# Sequence changes in a nanobody designed against a TfoX/Sxy family protein

The target was a TfoX/Sxy family protein from Paracoccaceae, possibly a single domain of it: MAHDEGVAELLRERLEGERFREQRMFGGLALMVEGHMVAGVLGESALFRPGRDRMEEALALPGVTPMTMGARTMGGFVAASPEALGDDATLDRLLALSLACIRALPPKA

The starting nanobody, numbered sequentially rather than by an antibody scheme, was: EVQLVESGGGVVQPGGSLRLSCVASRITVSTKMMAWYRQTPGNQRDWLATITRTGFTIYADSVKGRFTVSRDNAKNTVYLQMNSLRPEDTALYYCRDEFAGYWGQGTLVTVSS

Predicted structure:
Amino acid sequence: MAHDEGVAELLRERLEGERFREQRMFGGLALMVEGHMVAGVLGESALFRPGRDRMEEALALPGVTPMTMGARTMGGFVAASPEALGDDATLDRLLALSLACIRALPPKA
Amino acid sequence: EVQLVESGGGVVQPGGSLRLSCVASRITVSTKMMAWYRQTPGNQRDWLATITRTGFTIYADSVKGRFTVSRDNAKNTVYLQMNSLRPEDTALYYCRDEFAGYWGQGTLVTVSS
């Protein structure tokens, strides 16, 4: 499987009631709110989008690291380990940071 | 049916303070990600502040340091304390259950000299 369905179900449950769309990606799954990715699933890990202004806040959480694609660090994105996802407080903060980021962006179609 | 009822809006002079309340029914606010938004005529609703299930708070830059979100779980109520109010804070203020997408009716805040 390109992504862990248990992690995907966890994220779906946390976003229940929010109007979101799932988008398949190479190697993973993206969860889109108002045309912006709020979270994603890669293997057993999830990714979140605190944005460049809130990276320090996100990276201070245990099990949270900068998101990389090959040699590039993707600015404004973080990866959360299975340990981080198992902690309700950490998951809760990551989702809040992602929503705060996308709420500051113009909606896309 | 879930209901969110905002109150506490009114007319206040610049530099003043107001405390808004959002009383919820048919949901338990302590188990939800709750947020405050505001809307001026002709514009989209702007996000202001969020309080998470575990009590983490986060604010839009425009209100950070002036506004404080909190909740009273015994009263099933979310608050927005607004200090150092400015004319540009004039808007209709809404609370929201972020993930379920429920909105209140709004409470009007007018800041005028």
């Amino acid at each position: 499987m390109a992504h862990d369905e248990g992690v995907a179900e966890l994220l779906r449950e946390r976003l229940e009631g929010e109007r979101f769309r799932e988008q398949r990606m190479f190697g993973g799954l993206a969860l889109m709110v108002e045309g912006h990715m709020v979270a994603g699933v890669l293997g057993e890990s999830a990714l979140f989008r605190p944005g460049r202004d809130r990276m320090e806040e996100a990276l201070a959480l245990p099990g949270v690291t900068p998101m990389t694609m090959g040699a590039r660090t993707m600015g404004g994105f973080v990866a959360a380990s299975p340990e981080a996802l198992g902690d309700d407080a950490t998951l809760d903060r990551l989702l809040a940071l992602s929503l705060a980021c996308i709420r500051a962006l113009p909606p896309k179609a | 049916e879930v209901q969110l009822v905002e109150s506490g809006g009114g007319v206040v002079q610049p530099g003043g303070s107001l405390r808004l309340s959002c009383v919820a029914s048919r949901i338990t606010v302590s188990t939800k990600m709750m947020a405050w938004y505001r809307q001026t005529p002709g514009n989209q609703r702007d996000w202001l502040a969020t309080i998470t299930r575990t009590g983490f708070t986060i604010y839009a830059d425009s209100v950070k340091g002036r506004f404080t979100v909190s909740r009273d779980n015994a009263k099933n109520t979310v608050y927005l304390q607004m200090n150092s109010l400015r004319p540009e804070d004039t808007a209709l203020y809404y609370c929201r259950d972020e993930f379920a997408g429920y909105w209140g009716q709004g409470t009007l805040v007018t800041v005028s000299s």

All structures and outcomes were computed rather than measured, with the effects of substitutions inferred from how a model rated the predicted interface.

## Variant 1: K32R/F99L

Binder Lys32 in CDR1 made no steady contact, while Phe99 in CDR3 lay against target Arg14, Leu15, Leu95 and Leu99 and formed a backbone hydrogen bond with Glu18. Computed binding went up, and this variant became the parent. The new leucine kept the backbone bond and the Leu95 contact, whereas Arg32 stayed off the target. A smaller side chain may fit better at 99, although neither substitution was tested alone.

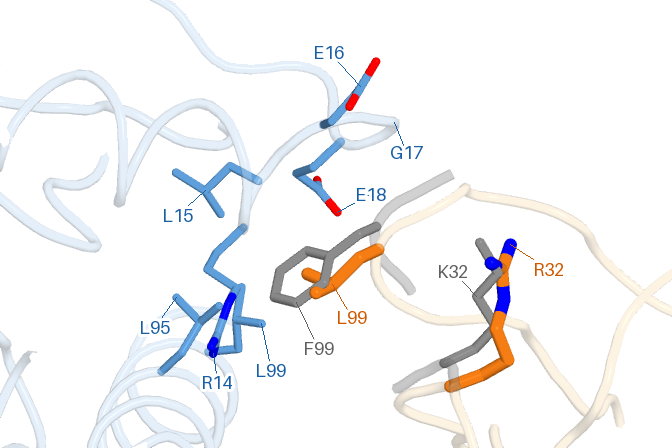
F99L and K32R with target Arg14, Leu15, Glu18, Leu95 and Leu99, showing old side chains in gray, new ones in orange and target residues in blue. Only one of the repeated predictions is pictured each time, with dashes for its possible hydrogen bonds; only those that persist from model to model count as bonds in the text.

## Variant 2: T28D/I58V

Thr28 in the binder's CDR1 had no lasting contact, and Ile58 in CDR2 rested on target Arg54, Leu97 and Ala100. The calculation favored the pair, and both were carried forward. Asp28 made no steady contact either, but Val58 kept the isoleucine's partners and added Ala96. Losing a methylene group may have let CDR2 settle closer to the helix.

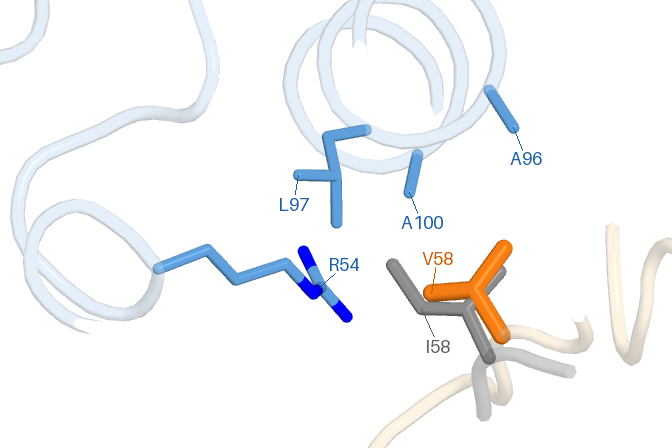
I58V with target Arg54, Ala96, Leu97 and Ala100.

## Variant 3: M33K/R53D/T54I

In the parent, Met33 of CDR1 touched target Leu95 and Ala96. In CDR2, Arg53 formed a salt bridge with target Asp92 while lying near Arg14, and Thr54 touched Ala89. Computed binding fell sharply, and the parent was kept. The variant could not be placed reliably on the target. Plausibly, lysine brought charge onto a nonpolar patch while aspartate turned attraction to Asp92 into repulsion.

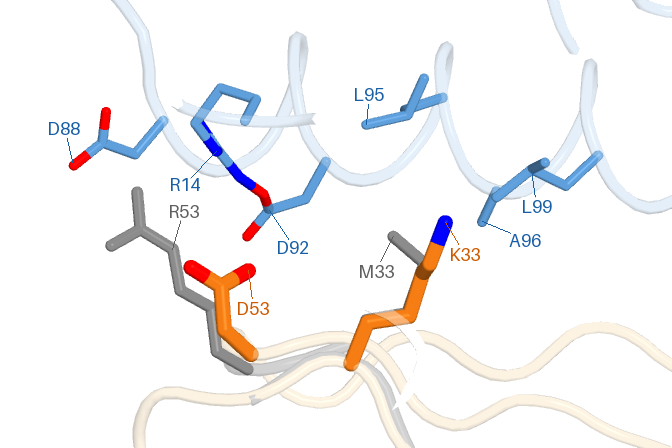
M33K and R53D laid onto the parent's pose, with target Arg14, Asp92, Leu95 and Ala96.

## Variant 4: T50F/T52S/E98D

In CDR2, Thr50 only grazed target Ala96 and Thr52 leaned on Asp92, while Glu98 in CDR3 paired with target Arg103. This combination was strongly favored and became the new parent.

Phe50 covered target Leu99, Ala100 and Arg103, apparently filling space that threonine had left open. Ser52 hydrogen-bonded to Asp92, and binder Thr54 moved from Ala89 to Asp92, adding side-chain and backbone hydrogen bonds. Asp98 kept the Arg103 salt bridge despite lying near the like-charged Glu18, and framework Tyr37 lost its hydrogen bond to Arg103. Better nonpolar packing and a fuller polar network probably both contributed.

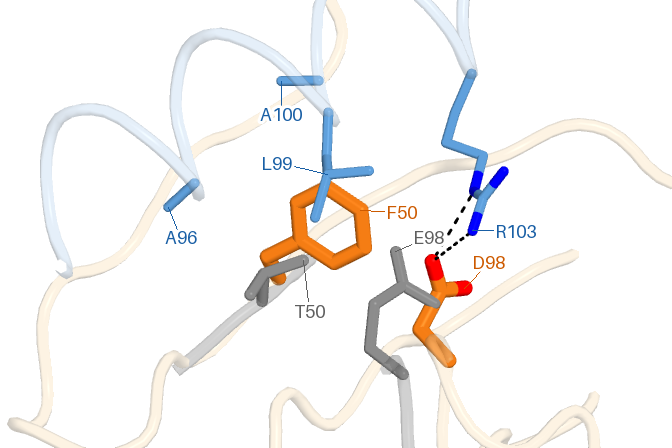
T50F and E98D with target Ala96, Leu99, Ala100 and Arg103.

## Variant 5: F50T/D98E

These reversions replaced binder Phe50, which covered target Leu99, Ala100 and Arg103, and Asp98, which bridged to Arg103. Computed binding dropped steeply, so neither was kept. Glu98 still made the salt bridge and the Tyr37 bond returned, but Thr50 had no steady contact, and binder Val58 lost Ala96 and Leu97. Ser52 evidently could not sustain the earlier gain by itself, perhaps because the ring helped seat its neighbors.

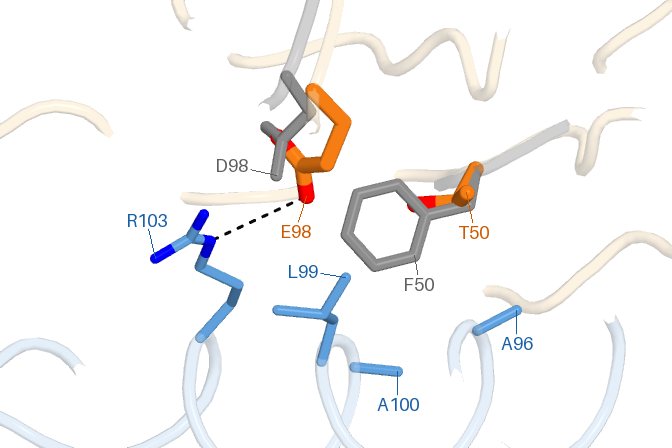
D98E and F50T with target Ala96, Leu99, Ala100 and Arg103.

## Variant 6: M33R/F50R/S52T

Binder Met33 touched target Ala96, Phe50 lay over Leu99, Ala100 and Arg103, and Ser52 hydrogen-bonded to Asp92. The calculation strongly disfavored the variant, leaving the parent in place. No dependable binding mode emerged. Two arginines would face a largely nonpolar helix surface, one of them beside target Arg103, so buried charge and repulsion were likely causes.

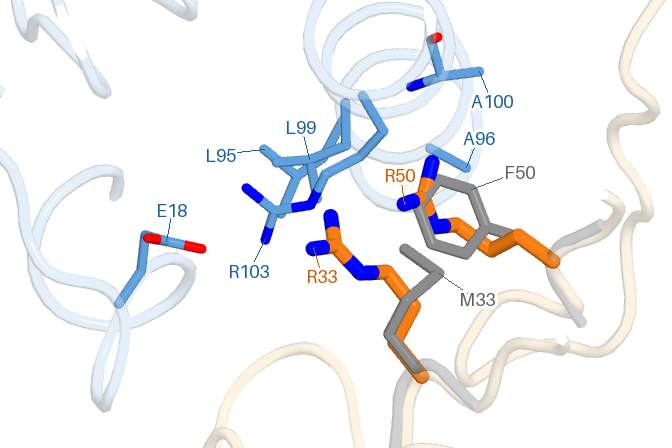
F50R and M33R laid onto the parent's pose, with target Ala96, Leu99, Ala100 and Arg103.

## Variant 7: S52T/V58D

The serine's hydrogen bond to target Asp92 was again involved, along with the valine's packing against Arg54, Ala96, Leu97 and Ala100. Computed binding went far down, and the variant was discarded. Its position on the target was uncertain. Although target Arg54 offered a possible partner, a carboxylate would probably be costly to bury among alanines and leucine.

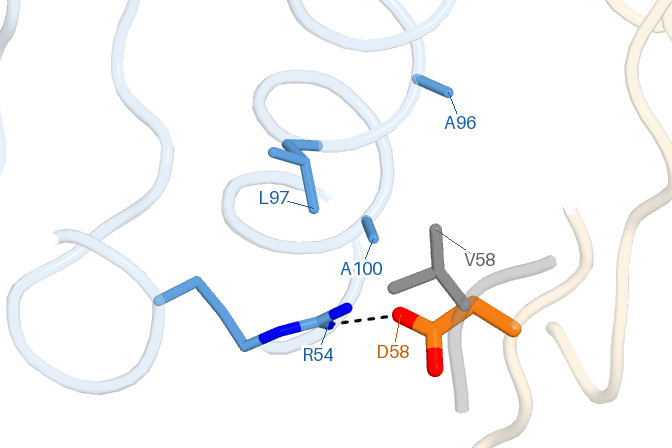
V58D with target Arg54, Ala96, Leu97 and Ala100.

## Variant 8: L99N/A100K

In CDR3, binder Leu99 touched target Glu18 and Leu99 and made the backbone bond to Glu18, while binder Ala100 brushed Gly17. The pair was heavily disfavored and was not retained. Asn99 bonded to the Gly17 backbone instead and lacked the leucine's packing, Lys100 formed a salt bridge with Glu16, and binder Thr54 lost its backbone bond to Asp92. An ion pair at the rim seemingly could not offset these losses.

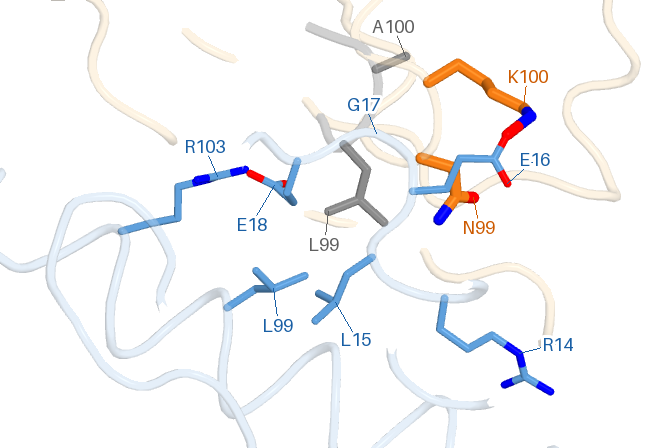
L99N and A100K with target Glu16, Gly17, Glu18 and Leu99.

## Variant 9: S52T/L99F

Both starting residues were restored, replacing the serine bonded to target Asp92 and the leucine that met Glu18 and target Leu99. A large fall in computed binding followed, and the parent stood. Thr52 still bonded to Asp92. Phe99 touched target Leu15, Gly17, Glu18 and Leu99 but lacked the backbone bond, suggesting that in this background the ring displaced CDR3 from the target loop.

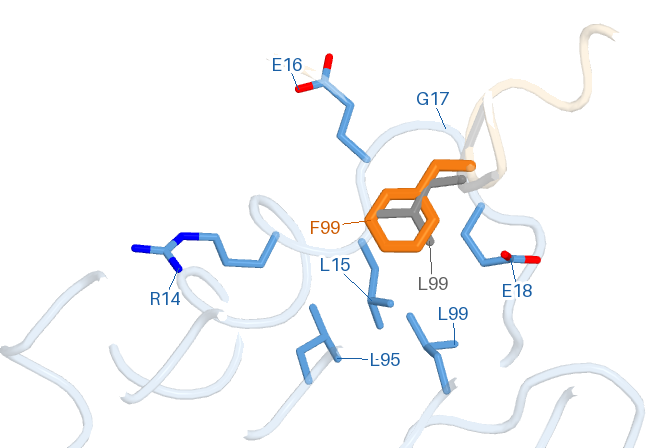
L99F with target Leu15, Gly17, Glu18 and Leu99.

## Variant 10: F50T/S52T

Threonine returned at both CDR2 positions, where Phe50 had covered target Leu99, Ala100 and Arg103 and Ser52 had bonded to Asp92. The calculation strongly favored the parent, which was kept. Thr50 scarcely reached Ala96, Thr52 touched Asp92 without bonding, and binder Thr54 slipped back from Asp92 to Ala89. A new salt bridge from binder Arg96 to target Glu18 did not compensate. Asp98 alone was thus also insufficient for the gain in variant 4.

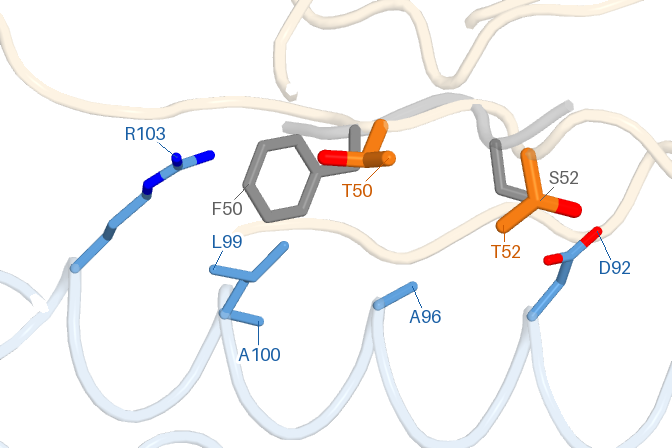
F50T and S52T with target Asp92, Ala96, Leu99, Ala100 and Arg103.

## Variant 11: T54K/F56W

In CDR2, Thr54 bonded to target Asp92 through side chain and backbone, and Phe56 lay against Glu57, Arg93, Ala96 and Leu97. Computed binding went down, and the parent remained. Lys54 gained a salt bridge with Asp88 but kept only the backbone bond to Asp92, while Trp56 touched Arg93 alone. The indole may have been too bulky for the phenyl ring's site.

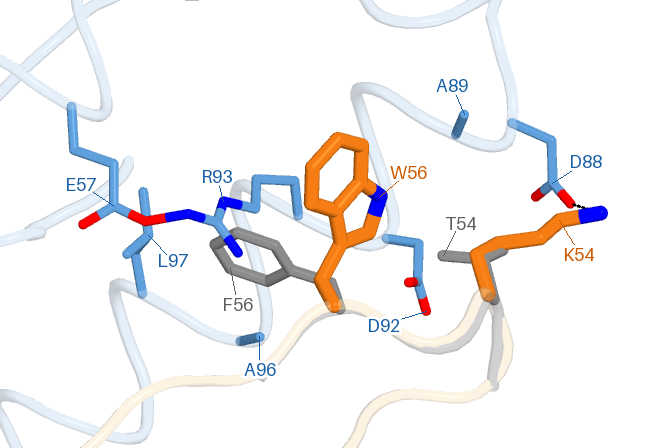
F56W and T54K with target Glu57, Asp88, Asp92, Arg93, Ala96 and Leu97.

## Variant 12: T54D/F56Y

The same threonine on target Asp92 and phenylalanine beside Glu57, Arg93, Ala96 and Leu97 were exchanged differently. Computed binding was essentially unchanged, and the parent was retained. Asp54 formed a salt bridge with Arg93, Tyr56 kept Arg93 and Leu97, and binder Tyr37 regained Arg103. These contacts may have balanced the lost hydrogen bonds from positions 52 and 54 to Asp92 and the lost salt bridge from binder Arg53 to Asp88.

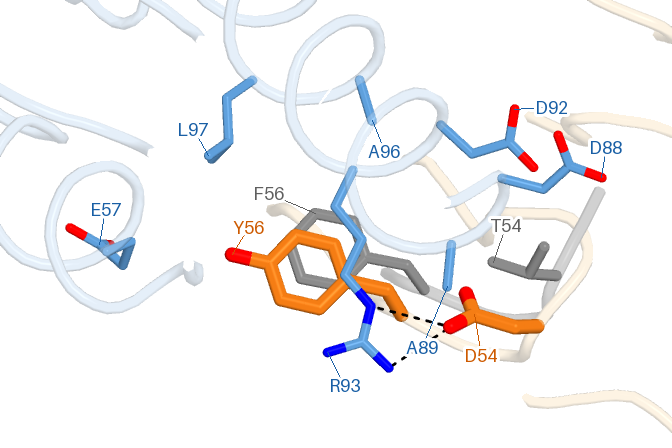
F56Y and T54D with target Asp88, Asp92, Arg93 and Leu97.

## Variant 13: M33F/D98N/L99V

Binder Met33 touched target Ala96, Asp98 paired with Arg103, and binder Leu99 held the Glu18 backbone. The set was strongly disfavored and was dropped. The nanobody adopted a different pose, with Phe33 on target Glu9, Leu10 and Glu13, Val99 on Glu13, and Asn98 just reaching Arg14 and Asp88. Removing the charge at 98 may have released CDR3 from Arg103.

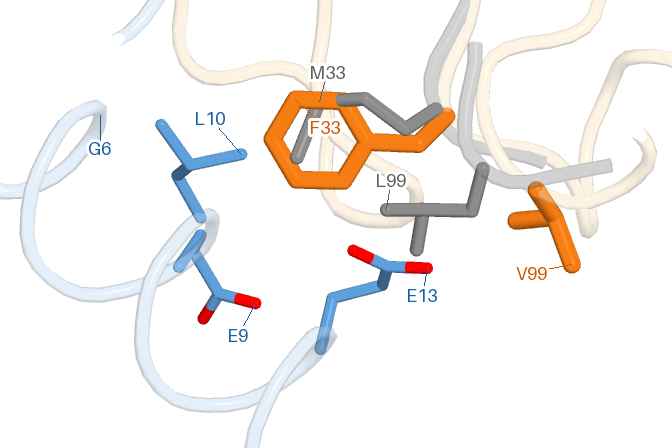
L99V and M33F with target Glu9, Leu10 and Glu13, the parent being laid onto the variant's pose.

## Variant 14: D98H/L99F

This pair altered only CDR3, where the aspartate engaged target Arg103 and the leucine met target Glu18 and Leu99. Computed binding declined greatly, so the parent was unchanged. The pose again differed, with His98 skimming Arg14 and Asp88 and Phe99 lying on Glu13 and Arg14. Both relocated variants lacked an acid at 98, consistent with an anchoring role, though both also changed position 99.

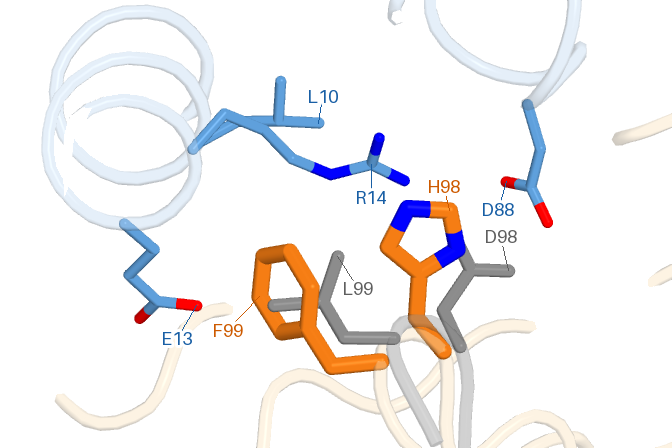
L99F and D98H with target Glu13, Arg14 and Asp88, the parent being laid onto the variant's pose.

## Variant 15: R53N/V58Y/Y59E

In CDR2, Arg53 now paired with target Asp88, Val58 sat among Arg54, Ala96, Leu97 and Ala100, and Tyr59 made a backbone hydrogen bond with Arg54. The variant was disfavored by a wide margin and set aside. The model found no convincing placement for it. Crowding by tyrosine at 58 and loss of the salt bridge were possible, inseparable causes.

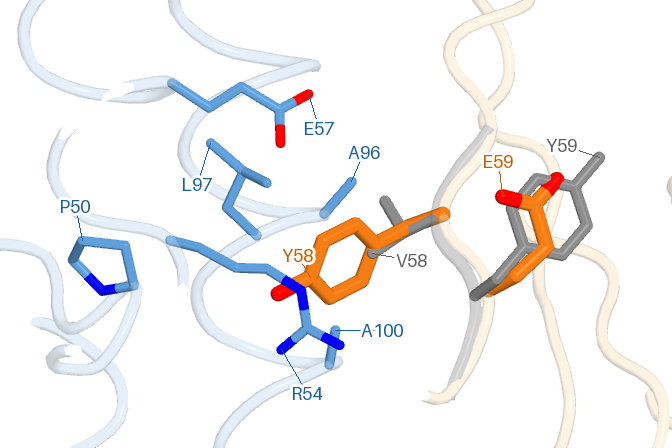
V58Y and Y59E laid onto the parent's pose, with target Arg54, Ala96, Leu97 and Ala100.

## Variant 16: S52T/R53K

Binder Ser52 bonded to target Asp92, and Arg53 bridged to Asp88 near Arg14. The calculation disfavored these conservative substitutions, and the parent was kept. Thr52 preserved the hydrogen bond and Lys53 the salt bridge, so the contacts did not explain the decline.

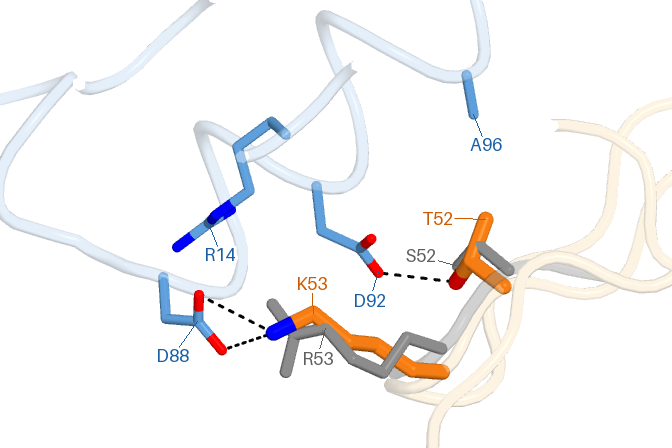
R53K and S52T with target Arg14, Asp88 and Asp92.

## The resulting design

Variant 4 was the best overall, carrying T28D/K32R/T50F/T52S/I58V/E98D/F99L. Its interface was confidently predicted, and its computed binding was far above that of the starting nanobody.

Its sequence was: EVQLVESGGGVVQPGGSLRLSCVASRIDVSTRMMAWYRQTPGNQRDWLAFISRTGFTVYADSVKGRFTVSRDNAKNTVYLQMNSLRPEDTALYYCRDDLAGYWGQGTLVTVSS

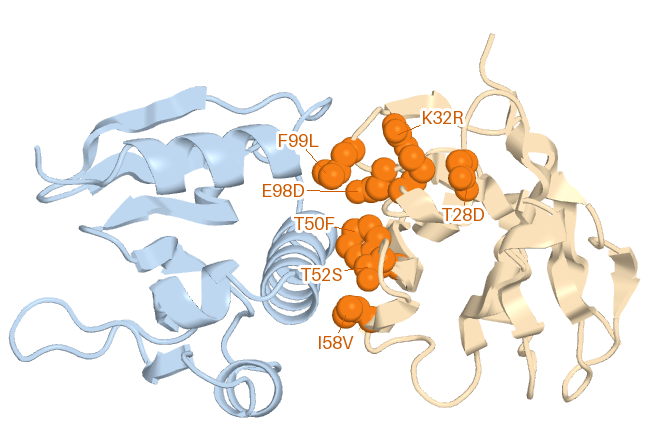
The final complex, with the target in pale blue, the binder in pale orange and side chains that differ from the start as orange spheres.

## What the target wants from a binder

The predictions favored nonpolar coverage of the helix face bearing target Ala96, Leu97, Leu99 and Ala100. Binder Met33, Trp47, Phe50, Phe56 and Val58 supplied it, with an aromatic ring at 50 and a compact aliphatic residue at 58. Around this patch, they favored small hydroxyl residues at binder 52 and 54 for target Asp92, arginine at 53 for Asp88, and an acid at 98 for Arg103. Leucine at binder 99 combined packing with a backbone bond to target Glu18. Aspartate at 54 with tyrosine at 56 was a comparable alternative.

The calculation disfavored variants with charge at binder 33, 50 or 58, bulkier residues at 58, tryptophan at 56, no acid at 98, or a replacement for leucine at 99. Every return to threonine at 52 was also disfavored, and new salt bridges at the rim did not make up for lost packing. Because substitutions were always made in groups, these preferences for individual positions remain inferences.